# Substitutions in a minibinder against the GTPase Obg

The target was the OBG-type G domain of the GTPase Obg from Mesomycoplasma hyopneumoniae.

Target sequence: ADIGLVGKPNAGKSTLLSLISNSKPKIANYEFTTLVPQLGVVKIYENSFVTADLPGLIQGASSGKGMGIIFLKHIERCRAIVHVIDFGSDNKNPIKDFIEIKSELEKFNKKLLDLNQIVIANKCDLPNFQFNLANFKRKFPKIKIIKSSLISAKQNEINIIKEKMFGLLEEKQKKLEI

Starting minibinder, 69 residues: GEEEAKEMADFFLETARHFGGDDKDDIITILKFFRNTSREYARDEPENRAFYDAIAAFVQRHIDEVKAQ

This is the structural model for those sequences.
């Protein structure tokens, strides 16, 4: 995918995908869909790009042989990573979640750790958000963050997210222009 | 080989139709992603260049067919 989406279950990835794309999320896990991650086409102004749920892809890698491996190589070839992390809910630790997801990416393909990235700090309307955000910024001061409550995001907020995602791709494209 | 490349390109088409639904432009966007990625692998893996170029060529045929519908 052009952009890989990563995050723990229930962090808001499905909500994000449905907000930024016209593609329907994967509904059932049967023959066709067990090898195929959730994909979405994101449209912003005159541009389009593809985004995919990477954690489901990583879980399926060991079962893929031959054609499955080639498919996974195409999907995992990302130009940027977007982390969706629950900062607001009780008993969530965004620092731990971020570290664990990066560890999973490293085990899968360490080149993914070198990509441009942003964090969507989700559930900004919930009580623990500000405390968790402050701690996260202290631990990772250089990580770019977008605050959001995805379940209640308005169209202008969604457009900002799309613009930031597309901006990550523009930075990668400049690096490849030689 | 060539037969394997066609099978992969056909699977990419199936994937694009599933997630693109009835939106022809979305289907084409997904197919272009797969085509472009195959072209990148052809450059990055010279020992597999013919295979990835074949995938890209078959995916391009699918793009042209979808545009013509």
């Amino acid at each position: 995918a052009d952009i890989g989406l990563v995050g723990k279950p229930n962090a808001g990835k499905s909500t994000l995908l449905s907000l930024i794309s016209n593609s329907k999320p994967k509904i059932a896990n049967y023959e066709f869909t067990t090898l195929v991650p959730q994909l979405g086409v994101v449209k912003i102004y005159e541009n389009s790009f593809v985004t995919a749920d990477l954690p489901g892809l990583i879980q399926g890698a060991s079962s893929g042989k031959g054609m499955g491996i080639i498919f996974l190589k195409h999907i995992e070839r990302c130009r940027a990573i977007v982390h969706v992390i629950d900062f607001g809910s009780d008993n969530k630790n965004p620092i731990k979640d971020f570290i664990e997801i990066k560890s999973e990416l490293e085990k899968f393909n360490k080149k993914l750790l070198d990509l441009n990235q942003i964090v969507i700090a989700n559930k900004c309307d919930l009580p623990n958000f500000q405390f968790n955000l402050a701690n996260f910024k202290r631990k990772f001061p250089k990580i770019k963050i977008i605050k959001s409550s995805l379940i209640s995001a308005k169209q202008n907020e969604i457009n900002i997210i799309k613009e930031k995602m597309f901006g990550l791709l523009e930075e990668k494209q400049k690096k490849l222009e030689i | 080989g060539e037969e394997e490349a066609k099978e992969m390109a056909d699977f990419f088409l199936e994937t694009a139709r599933h997630f693109g639904g009835d939106d022809k432009d979305d289907i084409i966007t997904i197919l272009k992603f797969f085509r472009n990625t195959s072209r990148e692998y052809a450059r990055d893996e010279p020992e597999n260049r013919a295979f990835y170029d074949a995938i890209a060529a078959f995916v391009q045929r699918h793009i042209d067919e979808v545009k013509a519908q």

The target's site combined a helical stretch (Ile70, Phe71, Lys73, His74, Ile75) and neighbouring Arg77 with hydrophobic strand residues (Leu39, Val41, Val50) and the region from Ser23 to Gln38. The binder met it mainly through helices 1 and 2, with some help from helix 3. All structures and outcomes here were computed, and none was measured experimentally.

Each mutant was made from the running best, initially the starting design, and compared with it.

## F34N/D44E/E45D

F34N/D44E/E45D was predicted to be strongly deleterious, and the complex could not be modelled reliably. Binder Phe34, in helix 2, had rested against target Phe71, His74 and Ile75, while binder Asp44 and Glu45 had paired with target Arg77 and Lys73. Both acidic swaps preserved charge, so putting polar asparagine against a hydrophobic patch was the likeliest cause.

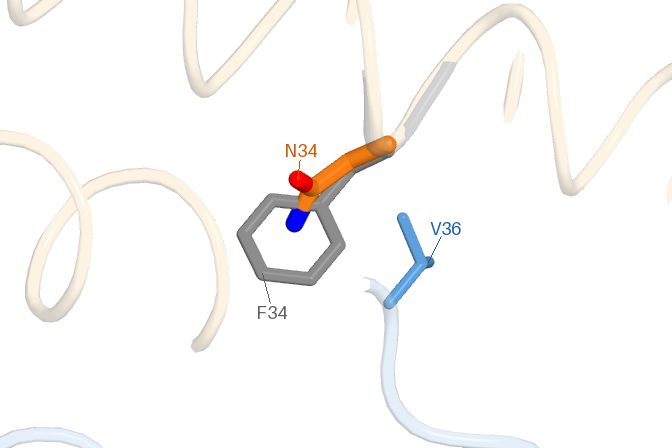
F34N with target Val36, the earlier binder superposed on the new pose; old side chains are gray, new ones orange and target residues blue. The close-ups each come from a single predicted structure, whose polar contacts are dashed; the discussion ignores those that don't recur across predictions.

## E14L/F19W

The prediction for E14L/F19W was neutral, and it was not kept. In helix 1, Leu14 only grazed target Phe32, against which glutamate had packed. Trp19 retained target Gln38 and Leu39 but traded Val36 and a backbone hydrogen bond to Ser23 for Pro25 and Pro37. This surface apparently had room for a larger aromatic ring.

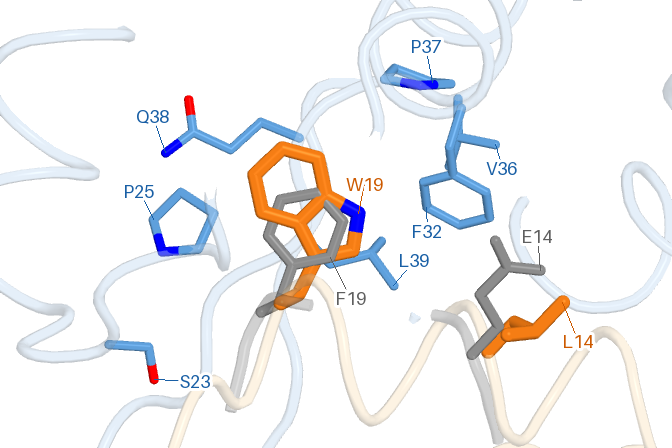
F19W and E14L with target Pro25, Phe32, Pro37, Gln38 and Leu39.

## M8L/F19R/T37Y

M8L/F19R/T37Y was predicted to be highly deleterious, leaving the binder's placement uncertain. Binder Met8 had touched target Met67, Ile70 and Phe71, and binder Thr37 had lain against target His74 and Arg77. Tyrosine may have crowded the latter pair, or arginine may have brought an unwelcome charge to target Val36 and Leu39, which binder Phe19 had covered.

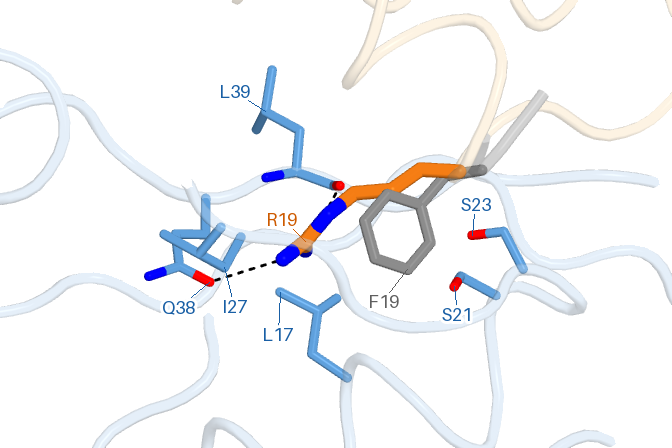
F19R with target Ser23, Gln38 and Leu39, the earlier binder superposed on the new pose.

## M8F/D25Y/E40L

A slightly deleterious effect was predicted for M8F/D25Y/E40L. Binder Phe8 reached target Gly66 but lost Phe71, while Tyr25, in helix 2, gained packing against target Lys43 and a hydrogen bond to Ser48. Binder Leu40 still touched target Arg77 but could not form glutamate's salt bridge, a loss that may have outweighed the new contacts.

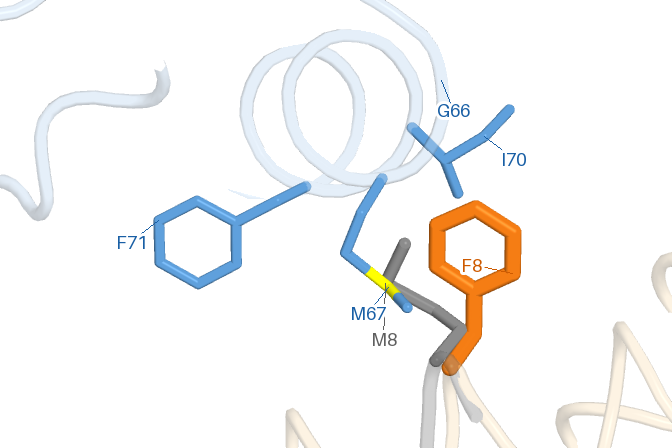
M8F with target Gly66, Met67, Ile70 and Phe71.

## D26N/T37A

D26N/T37A was predicted to be neutral and was set aside. Binder Asn26 stayed against target Val41 and replaced the salt bridge to Lys43 with a hydrogen bond. The smaller Ala37 kept target His74 but no longer reached Arg77. Neither the charge at binder position 26 nor the hydroxyl at 37 seemed essential.

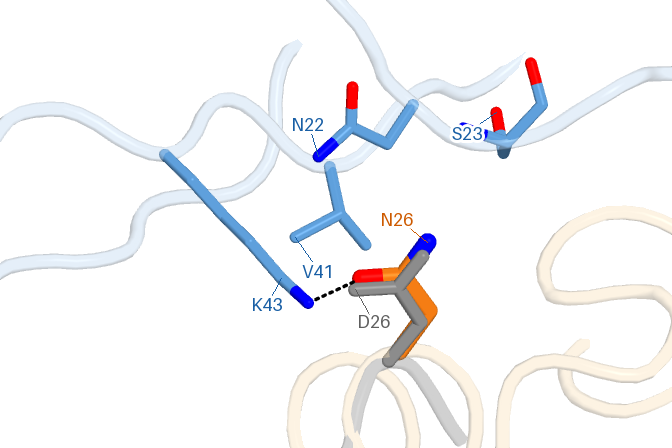
D26N with target Val41 and Lys43.

## E4Y/F33R/S38L

For E4Y/F33R/S38L the prediction was strongly deleterious, with no dependable model of the complex. Binder Glu4 had made no lasting contact, but Phe33 had nestled among target Ala1, Asp2, Val50 and His74, and binder Ser38 had hydrogen-bonded to that histidine. Burying arginine, or replacing a small hydroxyl side chain with leucine, could each have unseated helix 2.

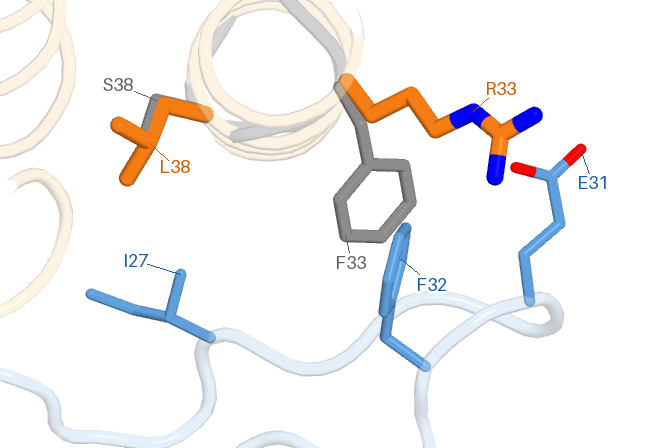
F33R and S38L with target Ile27, Glu31 and Phe32, the earlier binder superposed on the new pose.

## T15I/T29Y/E40Y

T15I/T29Y/E40Y was predicted to be markedly deleterious, and its new contacts could not be trusted. Binder Thr15 had touched target Phe71, binder Thr29 had met target Val41 and Ser48, and binder Glu40 had paired with target Arg77. Every substitution added bulk, suggesting crowding in addition to the lost charge.

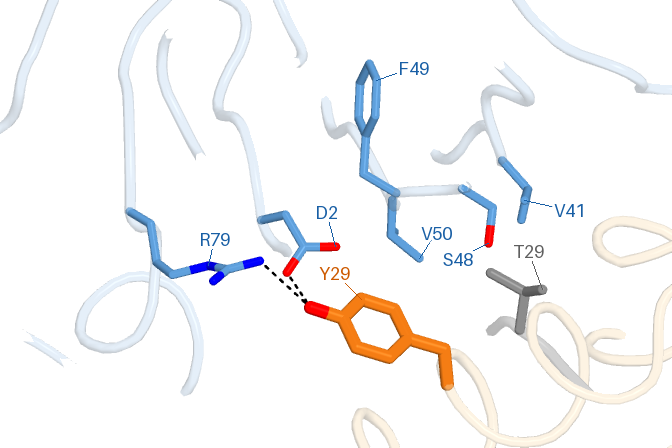
T29Y with target Asp2, Val41, Ser48 and Val50.

## S38A/A57E

S38A/A57E was predicted to be strongly deleterious and yielded no convincing bound arrangement. Alanine removed the hydroxyl through which binder Ser38 had bonded to target His74. Because Ala57, in helix 3, had no persistent target contact, the missing hydrogen bond was the simpler explanation, although glutamate could have disturbed the binder's own fold.

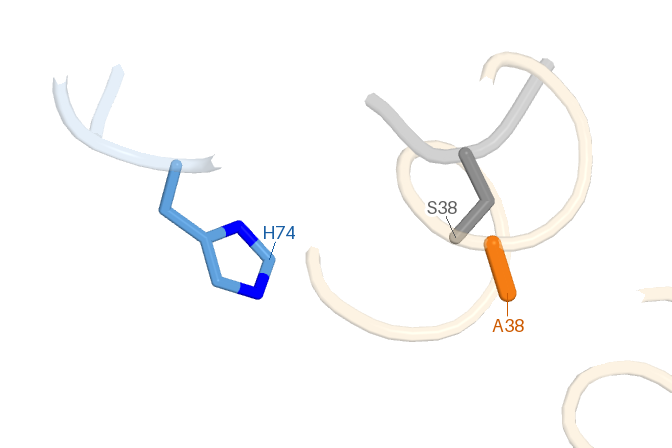
S38A with target His74.

## F19Y/D26V/S38H

A large deleterious effect was predicted for F19Y/D26V/S38H, whose position on the target was unresolved. Tyrosine added a hydroxyl to the ring that had faced target Val36 and Leu39, and valine removed the charge that had paired with target Lys43. Histidine can form hydrogen bonds, but may have been too large to replace binder Ser38 beside target His74.

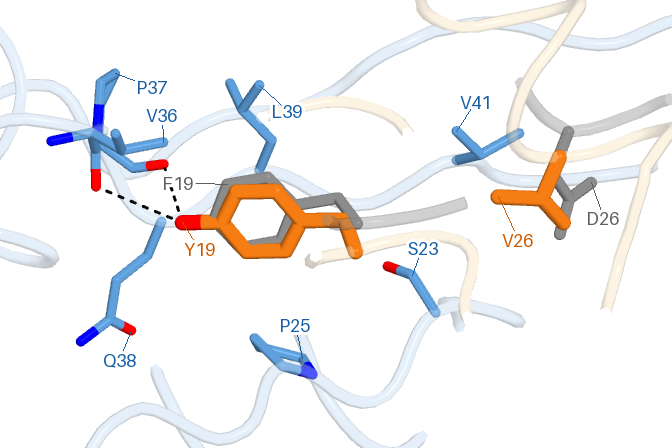
F19Y and D26V with target Val36, Gln38, Leu39 and Val41.

## F12Y/E14K/Y41V

F12Y/E14K/Y41V came out neutral in the prediction, so the starting design remained the running best. Binder Tyr12 kept target Phe71 and His74 and added a hydrogen bond to the latter. Binder Lys14 left target Phe32 for a salt bridge with Glu31. Binder Val41 lost target His74 and the hydrogen bond to the Lys73 backbone. Gains and losses may have cancelled.

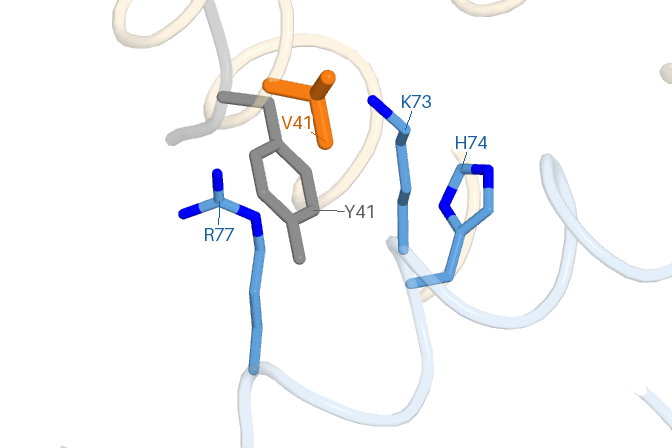
Y41V with target Lys73, His74 and Arg77.

## D23S/Y41L

D23S/Y41L was predicted to be beneficial and became the running best. Ser23, in a binder loop, gave up the salt bridge to target Lys43. Leu41, in helix 2, lost tyrosine's hydrogen bond but still lay against target Lys73, His74 and Arg77, spanning a surface that the shorter valine had only partly covered.

Elsewhere, binder Thr15 bonded to target Tyr30, binder His18 engaged target Pro25 and the Lys26 backbone, and binder Tyr52 lost its bond to target Lys73. The binder may have settled more snugly, but those His18 contacts had also appeared in neutral mutants, and neither substitution could be credited alone.

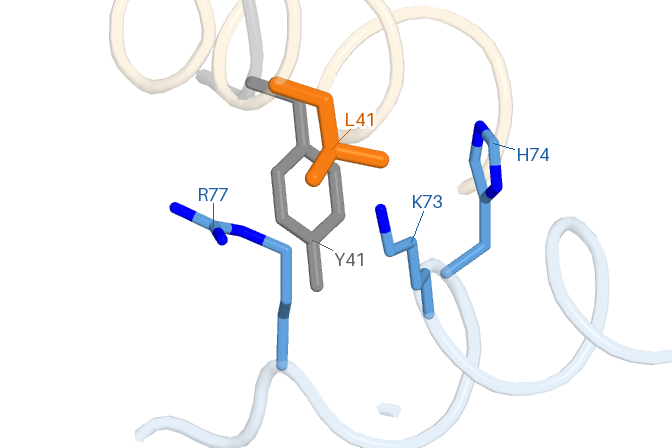
Y41L with target Lys73, His74 and Arg77.

## M8Q/R17E/D26A

M8Q/R17E/D26A was predicted to be slightly beneficial and was carried forward. Binder Gln8 kept target Ile70 but lost Met67, and binder Ala26 kept target Val41 without the salt bridge to Lys43. Binder position 17 only brushed target Lys26 before and after. Reversing its charge may have eased repulsion, but the direct contacts did not explain the gain.

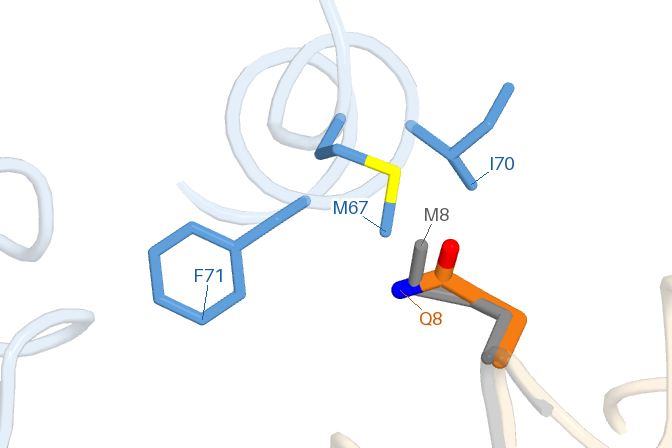
M8Q with target Met67, Ile70 and Phe71.

## F12S/A26Y

The prediction for F12S/A26Y was severely deleterious, and no reliable complex emerged. Serine removed the helix 1 ring that had covered target Phe71 and His74, probably leaving a gap. Tyrosine at binder position 26 may also have been too bulky beside target Val41.

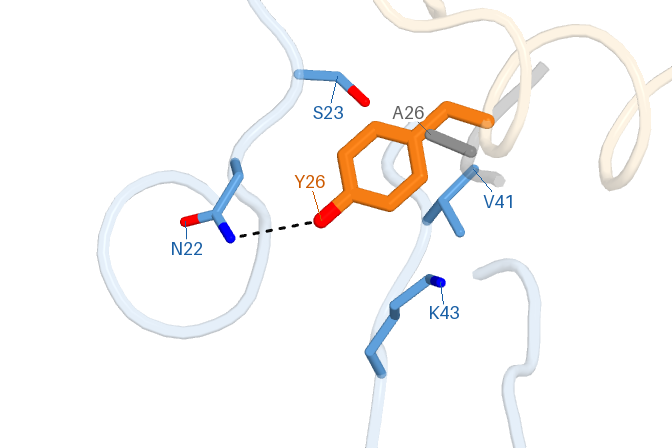
A26Y with target Asn22, Ser23, Val41 and Lys43.

## F12S/I30M/E40D

F12S/I30M/E40D was predicted to be strongly deleterious, with the binding geometry in doubt. Methionine changed the shape facing target Val41, and aspartate shortened the reach toward target Arg77. A shared F12S in this mutant and the previous one pointed to lost packing on target Phe71 and His74, especially as aromatic tyrosine had been tolerated there.

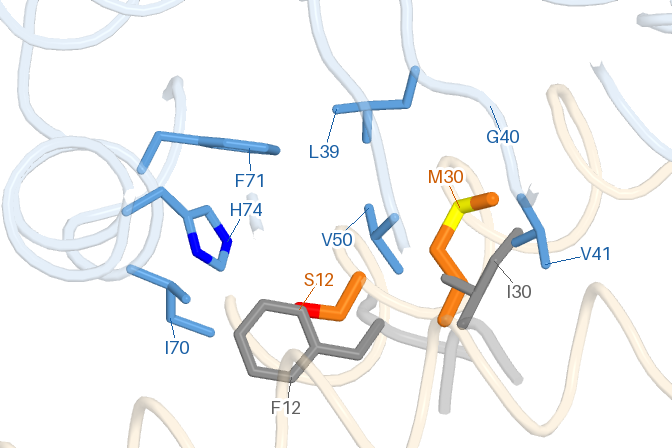
I30M and F12S with target Val41, Val50, Phe71 and His74.

## G20H/E40Y/D44Y

G20H/E40Y/D44Y was predicted to be highly deleterious, and the binder could not be placed with confidence. The tyrosines replaced the acids that had paired with target Arg77, plausibly exchanging attraction for crowding. Binder Gly20, at the end of helix 1, had skimmed target Ser23 and Lys24, where histidine may not have fitted.

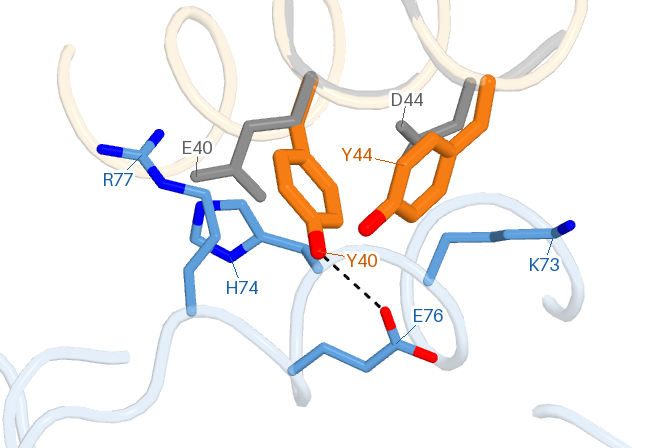
E40Y and D44Y with target Lys73, Glu76 and Arg77, the earlier binder superposed on the new pose.

## T15L/E17K/Y52E

A strongly deleterious effect was predicted for T15L/E17K/Y52E. Binder Leu15 added target Phe32 and Val36 to its contact with Phe71, but binder Glu52 exchanged aromatic packing on target Ile70 and His74 for a hydrogen bond to His74. Binder Lys17 put positive charge near target Lys26, and binder Phe34 lost target Ile75. Charge beside a hydrophobic patch may have cost more than leucine's extra packing returned.

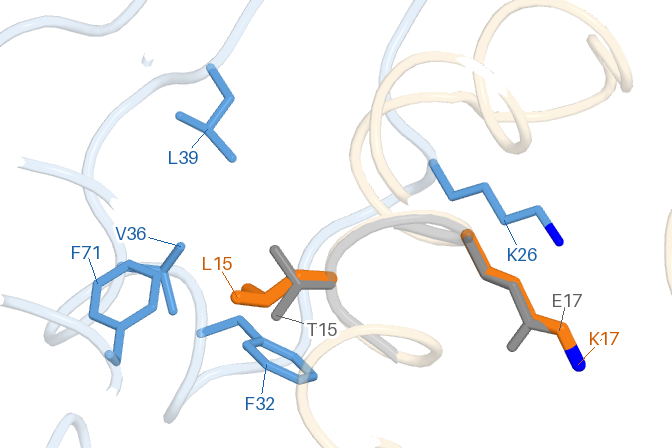
T15L and E17K with target Lys26, Phe32, Val36 and Phe71.

## E14Q/D53E/I55M

E14Q/D53E/I55M was predicted to be slightly beneficial and became the running best. Binder Gln14 stayed against target Phe32 without glutamate's charge, while binder position 53 still made no lasting contact. Met55, in helix 3, packed against target Ile70, which isoleucine had scarcely reached. Its longer, flexible side chain may have helped, though it was not tested alone.

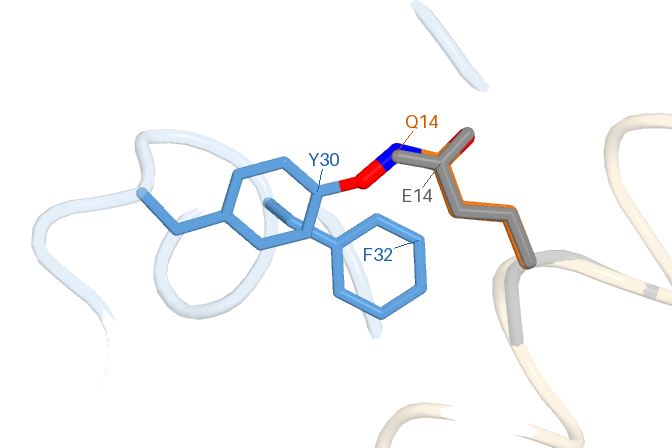
E14Q with target Tyr30 and Phe32.

## The final design: M8Q/E14Q/R17E/D23S/D26A/Y41L/D53E/I55M

The overall best design was predicted to be far better than the start, with a confidently modelled interface.

Final sequence: GEEEAKEQADFFLQTAEHFGGDSKDAIITILKFFRNTSRELARDEPENRAFYEAMAAFVQRHIDEVKAQ

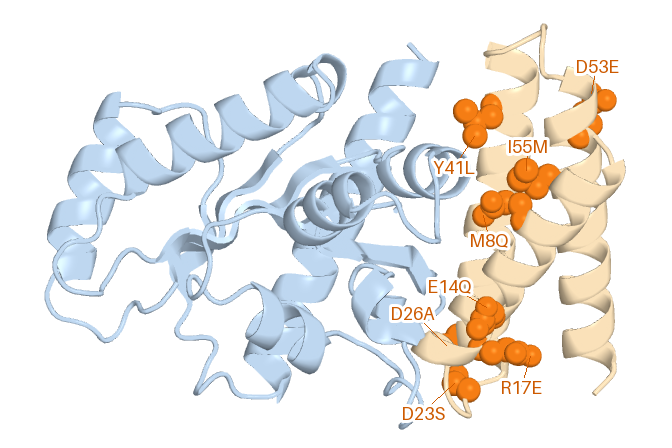
The whole final complex, with the target pale blue, the binder pale orange and side chains that differ from the start as orange spheres.

## What the predictions favored

The predictions favored an aromatic centre: binder Phe11, Phe12, Phe33, Phe34, Phe51 and Tyr52 around target Ile70, Phe71, His74 and Ile75, with phenylalanine or tryptophan at binder position 19 over target Gln38 and Leu39. They also favored keeping binder Ser38 bonded to target His74, compact threonines at binder positions 15 and 29, and acids at 40, 44 and 45 facing target Arg77 and Lys73.

Predicted gains came around that centre, in combinations that included leucine at binder position 41, methionine at 55, glutamine at 8 and 14, glutamate at 17, and small uncharged residues at 23 and 26. The starting salt bridges to target Lys43 appeared dispensable.

Because substitutions always came in groups, individual preferences remained inferences. With that caution, the predictions argued against replacing central aromatics with small polar or charged residues, altering Ser38, or putting bulky rings at binder positions 26, 29, 37, 40 and 44.